# Mutations in an antibody Fv against a Rotaria WWE domain-containing protein

The target was a WWE domain-containing protein from Rotaria.

Target sequence (residues cited without a prefix): MSDEKVQWFWNAAPNPFDKNQSPTWTPYSGEDNKIIEEHFQKKSLKAELKNHFIYFNERMQVQKQDFHRQRPIKREPPPK

Starting Fv (heavy chain H:, light chain L:, each numbered sequentially): VH: QVQLVQSGAEVKKPGASVKVSCKGSGYISTPSIFHWVRQAPGQRLEWIGEIFFGAGKAKYNQKFKGRVTLTVDISASTAYMELSSLRSEDTAVYYCARSTGTEDGIDWIWGQGTLVTVSS VL: DVVMTQSPLSLPVTPGEPASISCRSSQSLVEDDRYVAVNWYLQKPGQSPQLLIYGISNRASGVPDRFSGSGSGTDFTLKISRVEAEDVGVYYCMQLLHLPHTFGQGTKVEIK

Predicted complex (target, then binder):
């Protein structure tokens, strides 16, 4: 492959902050993934999706309607 | 470790306003939520409202609607609570607390509290 | 408003013995497919509250493993497997699902 594929994931586990629960890494949709990666490459502090904010330094997704609903995110491959 | 330092005790007359500050000693992550909670003498803790630090968007306990305003100053790592039309029943210790999600779970830290005394 | 009712309100304990505190909500606080925050805090005399348990059962950083939380629906429990002298203070449960967020009355734990 000429370009390395980048996929962003969010932790869909029922309680993503439960230390005893294995994460459930769910890929973002192709549309959302492109938005997230575009802003990441621009070195933005955040990206805005339809229903969520993405905060890159904190590696977190935050629901717009309820800021308590936060979920870890990750990028594969990891940033250099 | 971030610490929250609140402004000093206030003595106010009925009808006045008070503005309490809550300053972080270091970096405050953008998805932090600042909560304001009070405890009157002999009473349970009472949630006043919260503000999302990254967007300055607040939600309030309806009990205080119209009398409380929450704000943030992101560059100063500071959250503020202003309570107006003070009554003697508003005499309490006012706490700020910051919650945030991290890779290792949820973190909560509390300020030291600010005594607000309302008396004629 | 969701009412959080703690029991007991006063809990004298002997060091080394277990302790259990109940918190009951007036509405269900747990959804199978979504995280719901029921937290426990300890307020030691003359201090600010400190987080012990978040999300029903997760110990906060630095909290000893003698503390545990459990529950579902409307019934939640904080347990201390072996009470130590440093565990005295007022314990509060808090729900963060519904606005306004609400606390229980507090349970005063003291050495008898």
């Amino acid at each position: 492959m000429s370009d390395e594929k980048v996929q962003w994931f969010w932790n869909a586990a029922p309680n993503p902050f439960d230390k005893n629960q294995s994460p459930t890494w769910t890929p973002y949709s192709g549309e959302d993934n492109k938005i997230i990666e575009e802003h990441f490459q621009k070195k933005s502090l955040k990206a805005e999706l339809k229903n969520h904010f993405i905060y890159f330094n904190e590696r977190m997704q935050v629901q717009k309607q309820d800021f308590h609903r936060q979920r870890p995110i990750k990028r594969e491959p990891p940033p250099k | 470790q971030v610490q929250l330092v609140q402004s000093g005790a206030e003595v106010k007359k009925p009808g006045a306003s008070v503005k309490v500050s809550c300053k972080g000693s270091g970096y405050i992550s953008t998805p932090s939520i600042f909560h304001w909670v009070r405890q009157a003498p002999g009473q349970r803790l009472e949630w006043i409202g919260e503000i999302f630090f990254g967007a300055g968007k607040a939600k309030y306990n309806q009990k205080f609607k119209g009398r409380v305003t929450l704000t943030v100053d992101i560059s100063a790592s500071t959250a503020y609570m202003e309570l107006s039309s003070l009554r003697s029943e508003d005499t309490a210790v006012y706490y700020c607390a910051r919650s945030t999600g991290t890779e290792d779970g949820i973190d909560w830290i509390w300020g030291q509290g600010t005594l607000v005394t309302v008396s004629s | 408003d969701v009412v959080m009712t703690q029991s007991p309100l006063s809990l004298p304990v002997t060091p080394g013995e277990p302790a259990s505190i109940s918190c009951r909500s007036s509405q269900s606080l747990v959804e199978d497919d979504r995280y719901v925050a029921v937290n426990w805090y300890l307020q030691k005399p003359g201090q600010s509250p400190q987080l012990l348990i978040y999300g029903i059962s997760n110990r906060a950083s630095g909290v000893p493993d003698r503390f545990s939380g459990s529950g579902s629906g409307t019934d939640f429990t904080l347990k201390i497997s072996r009470v130590e002298a440093e565990d005295v203070g007022v314990y509060y449960c808090m729900q963060l699902l519904h606005l306004p967020h609400t606390f229980g009355q507090g349970t005063k734990v003291e050495i008898k």

All structures and binding changes described here were computed by structure prediction, and none was measured.

## H:Phe52 to Ser

Predicted binding by the H:Phe52 to Ser mutant resembled that of the parent, here the starting design. In CDR-H2, the phenylalanine lay against Tyr55, Val62 and Phe67, whereas serine touched only Phe67. H:Lys57 also lost contact with Phe67. The contacts did not explain why these losses were tolerated, and the mutation was not kept.

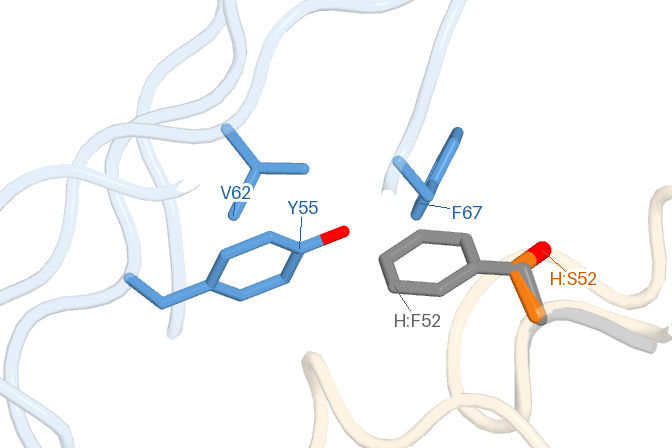
H:Phe52 to Ser, with the old side chain in gray, the new one in orange, and target residues Tyr55, Val62 and Phe67 in blue. Here and below, any dashes link polar atoms that lie close in one sampled model; only those that persist from model to model count as bonds in the text.

## H:Gly105 to Leu

For H:Gly105 to Leu, the predicted outcome was a loss of affinity. This CDR-H3 glycine only grazed Phe17, and the mutant could not be placed reliably on the target. The loop may need the small size or backbone freedom of glycine, although the uncertain structure could not confirm this. Glycine was retained.

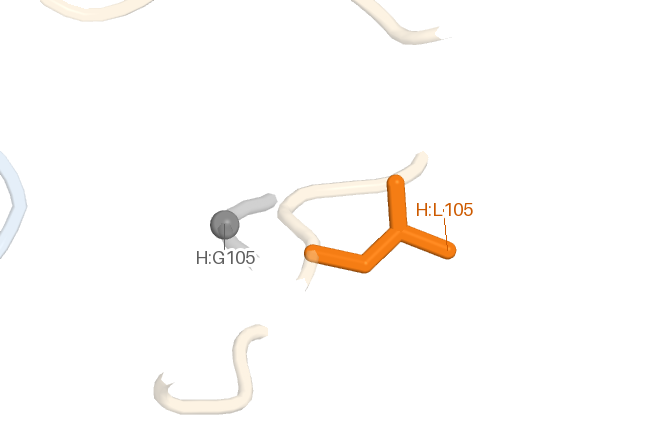
H:Gly105 to Leu, with the parent superimposed on the mutant's pose.

## H:Tyr27 to Lys

With H:Tyr27 to Lys, binding was expected to stay level with the parent. The CDR-H1 tyrosine formed a hydrogen bond to Glu58, while lysine found no stable partner despite its complementary charge. Elsewhere, L:Tyr35 gained contact with Arg69. The hydrogen bond appeared dispensable, and the parent was unchanged.

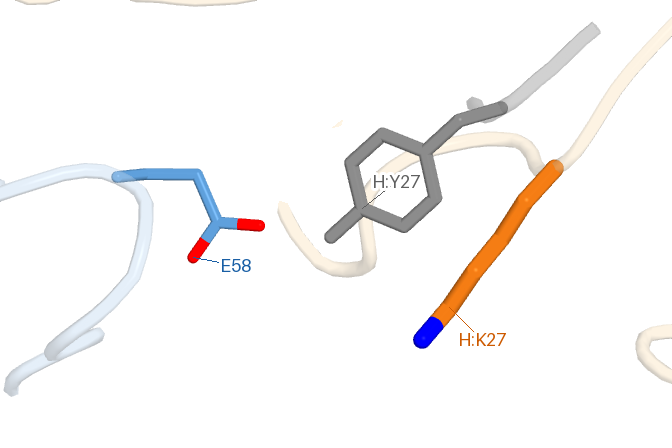
H:Tyr27 to Lys, shown with target Glu58.

## H:Thr100 to Gln

The H:Thr100 to Gln mutant was predicted to bind much like the parent. Threonine at this CDR-H3 position brushed Gln70, and the longer glutamine made similarly marginal contact with Glu58. Neither polar side chain seemed to contribute much to the interface, and threonine stayed.

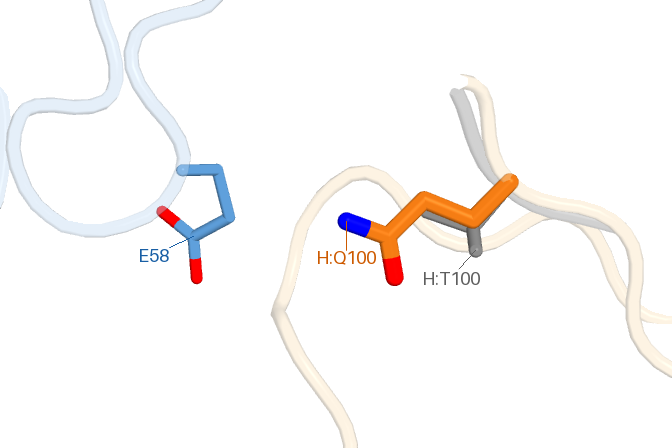
H:Thr100 to Gln, shown with target Glu58.

## L:Leu97 to Gly

No change in affinity was predicted for L:Leu97 to Gly. The CDR-L3 leucine scarcely reached Arg69, and glycine made no persistent target contact. Removing such a peripheral side chain probably sacrificed little packing. The mutation was not carried forward.

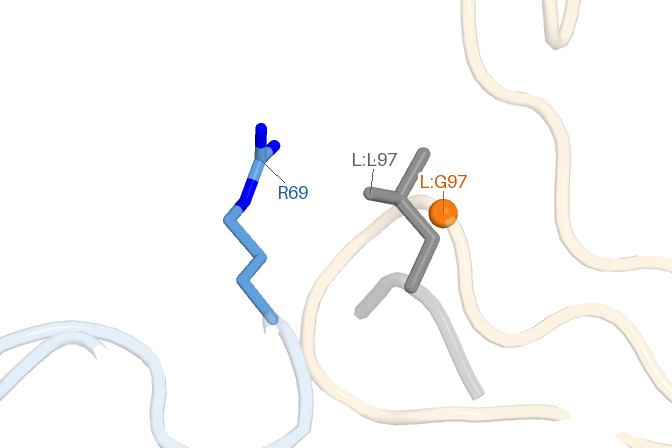
L:Leu97 to Gly, shown with target Arg69.

## H:Ser29 to Asn

After mutation of H:Ser29 to Asn, binding was expected to remain at the parent's level. Both small polar residues rested against Glu58 from CDR-H1, so the local interaction changed little. Elsewhere, L:Arg34 came into contact with Arg69, and H:Lys59 lost its hydrogen bond to the Gln65 backbone. Serine was retained.

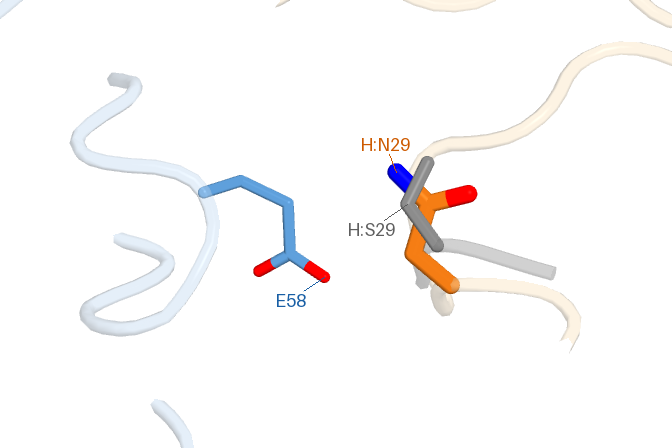
H:Ser29 to Asn beside target Glu58.

## H:Ala55 to Glu

Predicted binding by the H:Ala55 to Glu mutant surpassed that of the parent. Alanine at this CDR-H2 position had no stable contact with the target. Glutamate formed a salt bridge with Lys46 and packed against Phe53. Its length and negative charge probably both helped, placing a carboxylate beside the lysine while adding contact with the aromatic ring. This mutant became the parent.

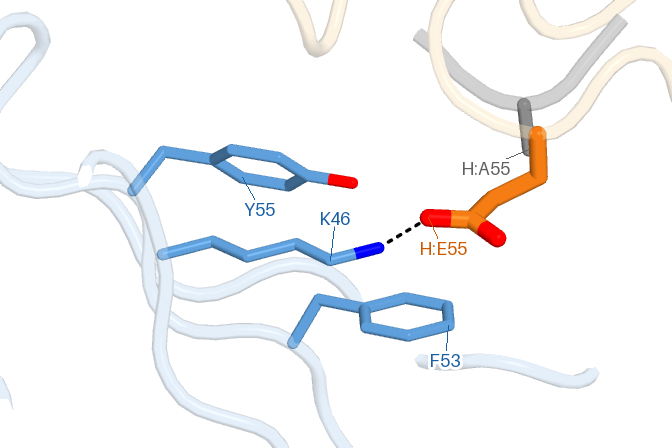
H:Ala55 to Glu with target Lys46, Phe53 and Tyr55.

## H:Gly101 to Phe

For H:Gly101 to Phe, the predicted outcome was a large gain of affinity. The CDR-H3 glycine had engaged Gln70 through a backbone hydrogen bond. Phenylalanine instead packed against Phe17, His68 and Gln70, while H:Ser29 lost contact with Glu58. The ring probably filled space that glycine had left empty, burying aromatic target surface and outweighing the lost interactions. The mutation was carried forward alongside H:Glu55.

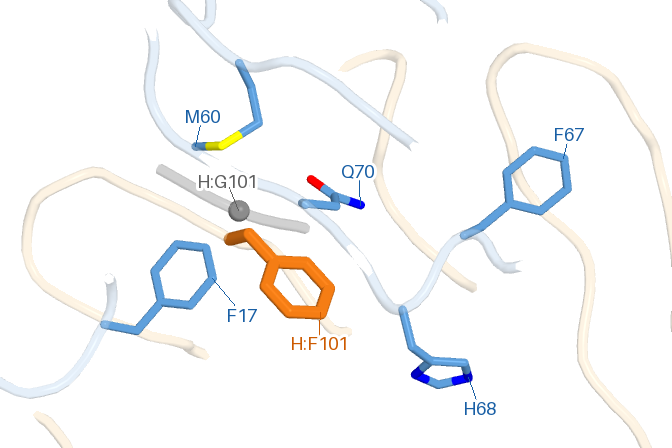
H:Gly101 to Phe among target Phe17, Met60, Phe67, His68 and Gln70.

## H:Thr30 to Leu

With H:Thr30 to Leu, binding was expected to match that of the new parent. The CDR-H1 threonine touched Tyr55 and made a backbone hydrogen bond to Glu58. Leucine kept the Tyr55 contact and reached Leu45 but lacked the hydrogen bond, and L:Tyr54 no longer lay against Phe17. The added hydrophobic contact may have merely offset these losses. The parent was unchanged.

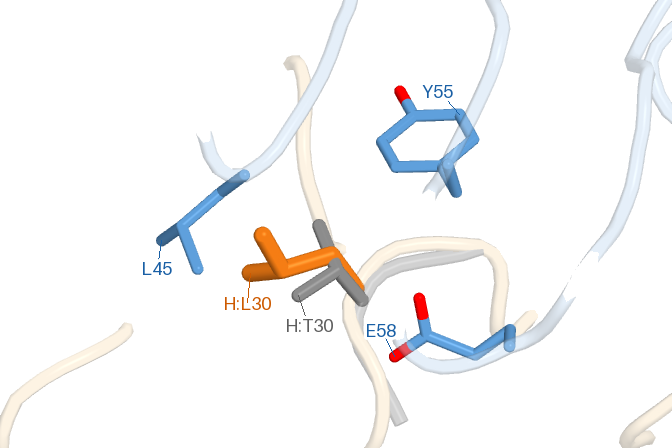
H:Thr30 to Leu with target Leu45, Tyr55 and Glu58.

## L:Asp33 to Val and L:Tyr54 to Trp

The mutant combining L:Asp33 to Val with L:Tyr54 to Trp resembled the parent in modelled binding. In CDR-L1, valine touched Arg69, where aspartate had lacked a stable contact. In the framework, tyrosine had packed against Phe17 and hydrogen-bonded to its backbone, whereas tryptophan lay against Asn15 and Phe17 without that bond.

Elsewhere, H:Asp104 gained packing and a salt bridge with Lys19, and L:Tyr35 met Pro16. The salt bridges from H:Glu103 to Arg59 and from L:Glu31 to Arg69 disappeared, as did the contact of H:Ile106 with Phe17. These exchanges apparently balanced, and neither mutation was kept.

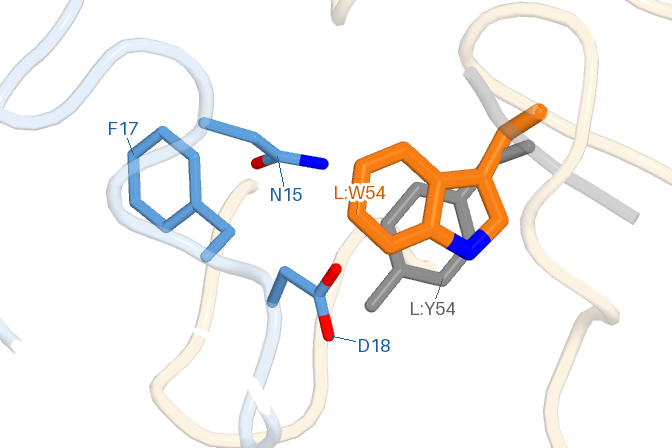
L:Tyr54 to Trp with target Asn15, Phe17 and Asp18.

## H:Pro31 to Val

A gain of affinity was predicted for H:Pro31 to Val. The CDR-H1 proline contacted Tyr55 and Glu58 and made a backbone hydrogen bond to Gln70. Valine preserved these interactions and extended the packing to Met60, Val62 and Gln70, while H:Thr30 gained a hydrogen bond to Glu58. The branched side chain probably fitted this largely hydrophobic strand surface better than the proline ring did. This mutant became the parent.

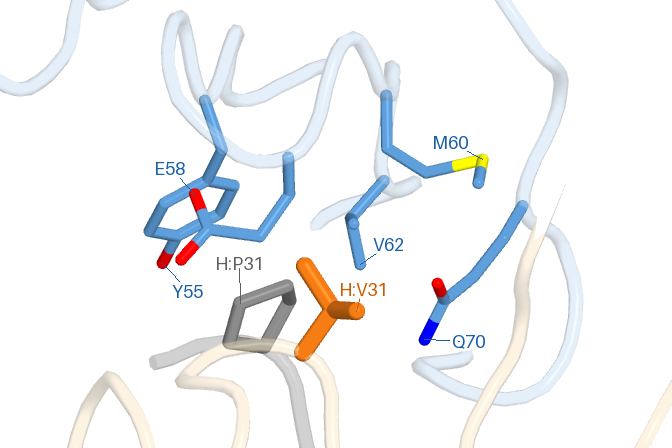
H:Pro31 to Val with target Tyr55, Glu58, Met60, Val62 and Gln70.

## L:Asn58 to Tyr

With L:Asn58 to Tyr, binding was expected to stay level with the parent. The CDR-L2 asparagine touched Asp18, and tyrosine added contact with Asn15 and a hydrogen bond to Gln21. H:Asp104 also formed a salt bridge with Lys19, the backbones of H:Gly105 and Phe17 became hydrogen-bonded, and L:Glu31 met Arg69.

However, H:Ile106 lost contact with Phe17, and the salt bridges from H:Glu103 to Arg59 and from L:Arg34 to Asp66 were broken. The larger residue seemed to redistribute interactions without net benefit, and asparagine was retained.

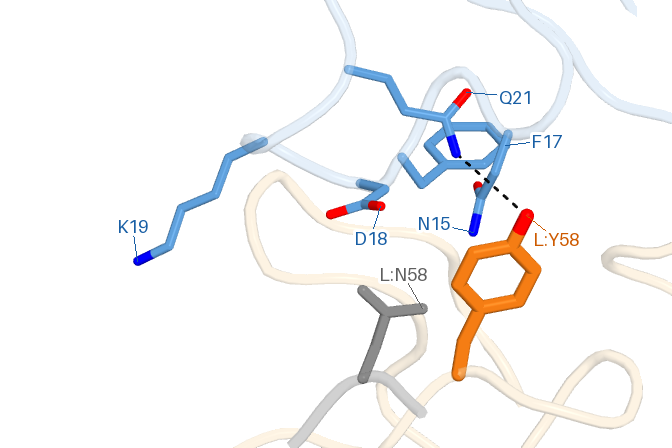
L:Asn58 to Tyr with target Asn15, Phe17, Asp18, Lys19 and Gln21.

## H:Lys57 to Ile

Computed binding by the H:Lys57 to Ile mutant was similar to that of the parent. Both residues leaned on Phe67 from CDR-H2. This suggested that the contact relied on the hydrocarbon portion of lysine, which isoleucine could replace, more than on its charge. The mutation was not kept.

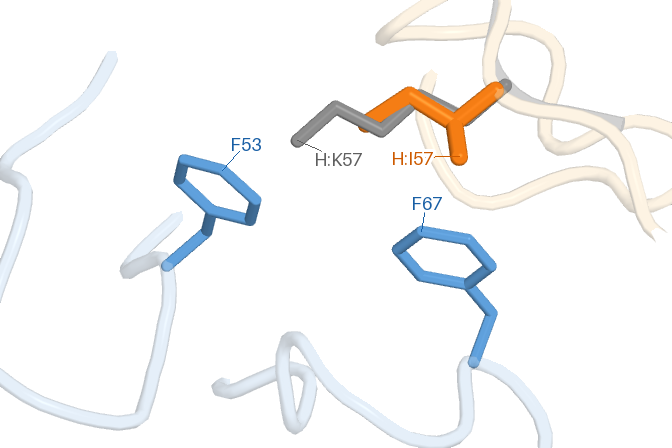
H:Lys57 to Ile with target Phe53 and Phe67.

## H:Tyr27 to His

For H:Tyr27 to His, the prediction was essentially unchanged affinity. Histidine lost the tyrosine's hydrogen bond to Glu58 and made no lasting contact in its place. Together with the earlier lysine mutant, this implied that the bond contributed little. Tyrosine remained in the parent.

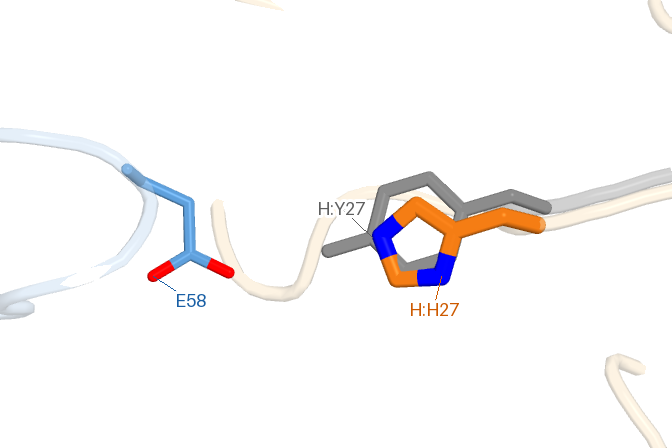
H:Tyr27 to His, shown with target Glu58.

## H:Phe52 to Tyr and H:Phe101 to Ile

When H:Phe52 to Tyr was combined with H:Phe101 to Ile, binding was expected to fall far below that of the parent. H:Tyr52 kept the packing against Tyr55, Val62 and Phe67 and added a hydrogen bond to Tyr55. H:Ile101 still touched Phe17 and Gln70 but exchanged His68 for Met60. Both H:Ile106 and L:Tyr54 stopped packing against Phe17, and H:Glu103 lost its salt bridge with Arg59.

Removing the CDR-H3 ring may have loosened the interface around Phe17, or the added hydroxyl may have been poorly accommodated. Neither mutation was tested alone, so the cause remained unresolved. Both were discarded.

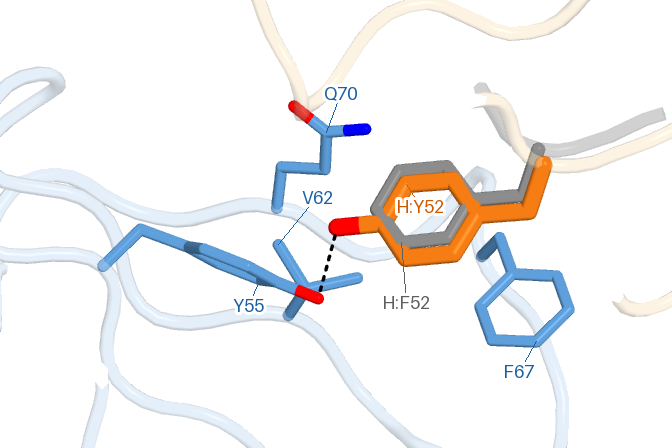
H:Phe52 to Tyr with target Tyr55, Val62, Phe67 and Gln70.

## H:Thr30 to Leu and L:Glu31 to Asp

The mutant pairing H:Thr30 to Leu with L:Glu31 to Asp exceeded the parent in predicted binding. H:Thr30 had hydrogen-bonded to Glu58, whereas leucine packed against Tyr55 and Glu58 and bonded to the latter through its backbone. In CDR-L1, glutamate had no stable contact in this parent, but the shorter aspartate formed a salt bridge with Arg69.

H:Leu30 alone had made little difference earlier, although its neighbour was then H:Pro31. The gain could therefore reflect a better placed carboxylate, a better fit of leucine beside H:Val31, or both. Both mutations were kept.

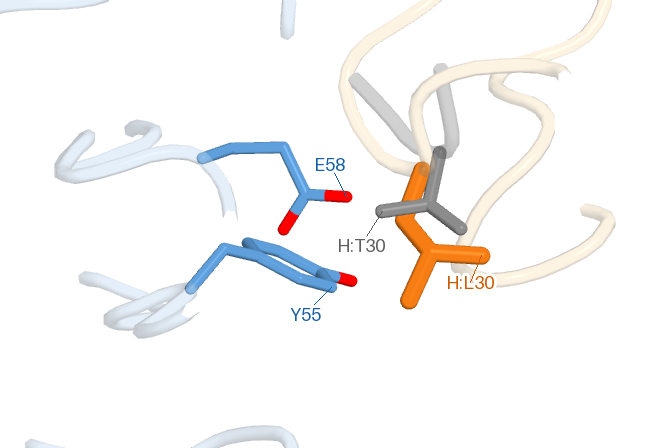
H:Thr30 to Leu in the double mutant, with target Tyr55 and Glu58.

## Final design

This last mutant was the best of the series, with a confidently modelled interface and predicted binding far above that of the starting Fv. It carried H:Thr30 to Leu, H:Pro31 to Val, H:Ala55 to Glu, H:Gly101 to Phe and L:Glu31 to Asp.

Final sequence: VH: QVQLVQSGAEVKKPGASVKVSCKGSGYISLVSIFHWVRQAPGQRLEWIGEIFFGEGKAKYNQKFKGRVTLTVDISASTAYMELSSLRSEDTAVYYCARSTFTEDGIDWIWGQGTLVTVSS VL: DVVMTQSPLSLPVTPGEPASISCRSSQSLVDDDRYVAVNWYLQKPGQSPQLLIYGISNRASGVPDRFSGSGSGTDFTLKISRVEAEDVGVYYCMQLLHLPHTFGQGTKVEIK

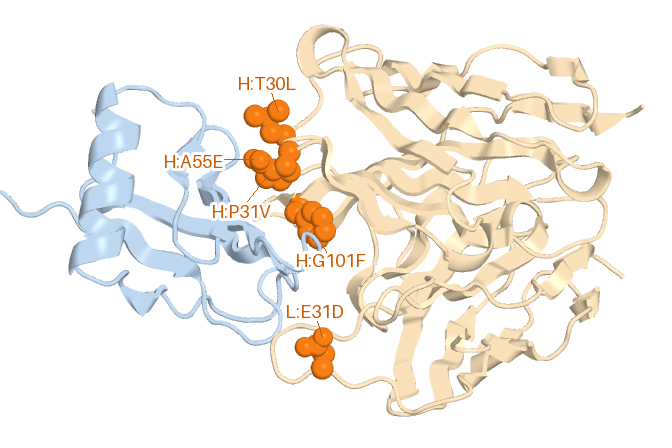
The final complex, with the target in pale blue, the binder in pale orange, and side chains that differ from the start as orange spheres.

## Features favored by the predictions

The predictions favored hydrophobic packing by the heavy chain, supported by complementary charges. The clearest preferences were an aromatic ring at H:101 against Phe17 and Gln70, a branched nonpolar residue at H:31 against Tyr55, Met60 and Val62, and an acidic residue at H:55 within reach of Lys46. Leucine at H:30 near Tyr55 and aspartate at L:31 near Arg69 were favored as a pair. The final interface also retained packing by H:Ile33 against Phe67 and His68, hydrogen bonds from H:Glu50 and L:His101 to His68, and the H:Glu103 salt bridge with Arg59, although these binder positions were never varied.

The predictions argued against leucine in place of H:Gly105 and against combining tyrosine at H:52 with isoleucine at H:101. The substitutions tried at H:27, H:29, H:57, H:100 and L:97 made little difference, as did serine at H:52. Mutants with larger aromatic residues at L:54 or L:58 gained some contacts while losing others, with no predicted improvement in binding.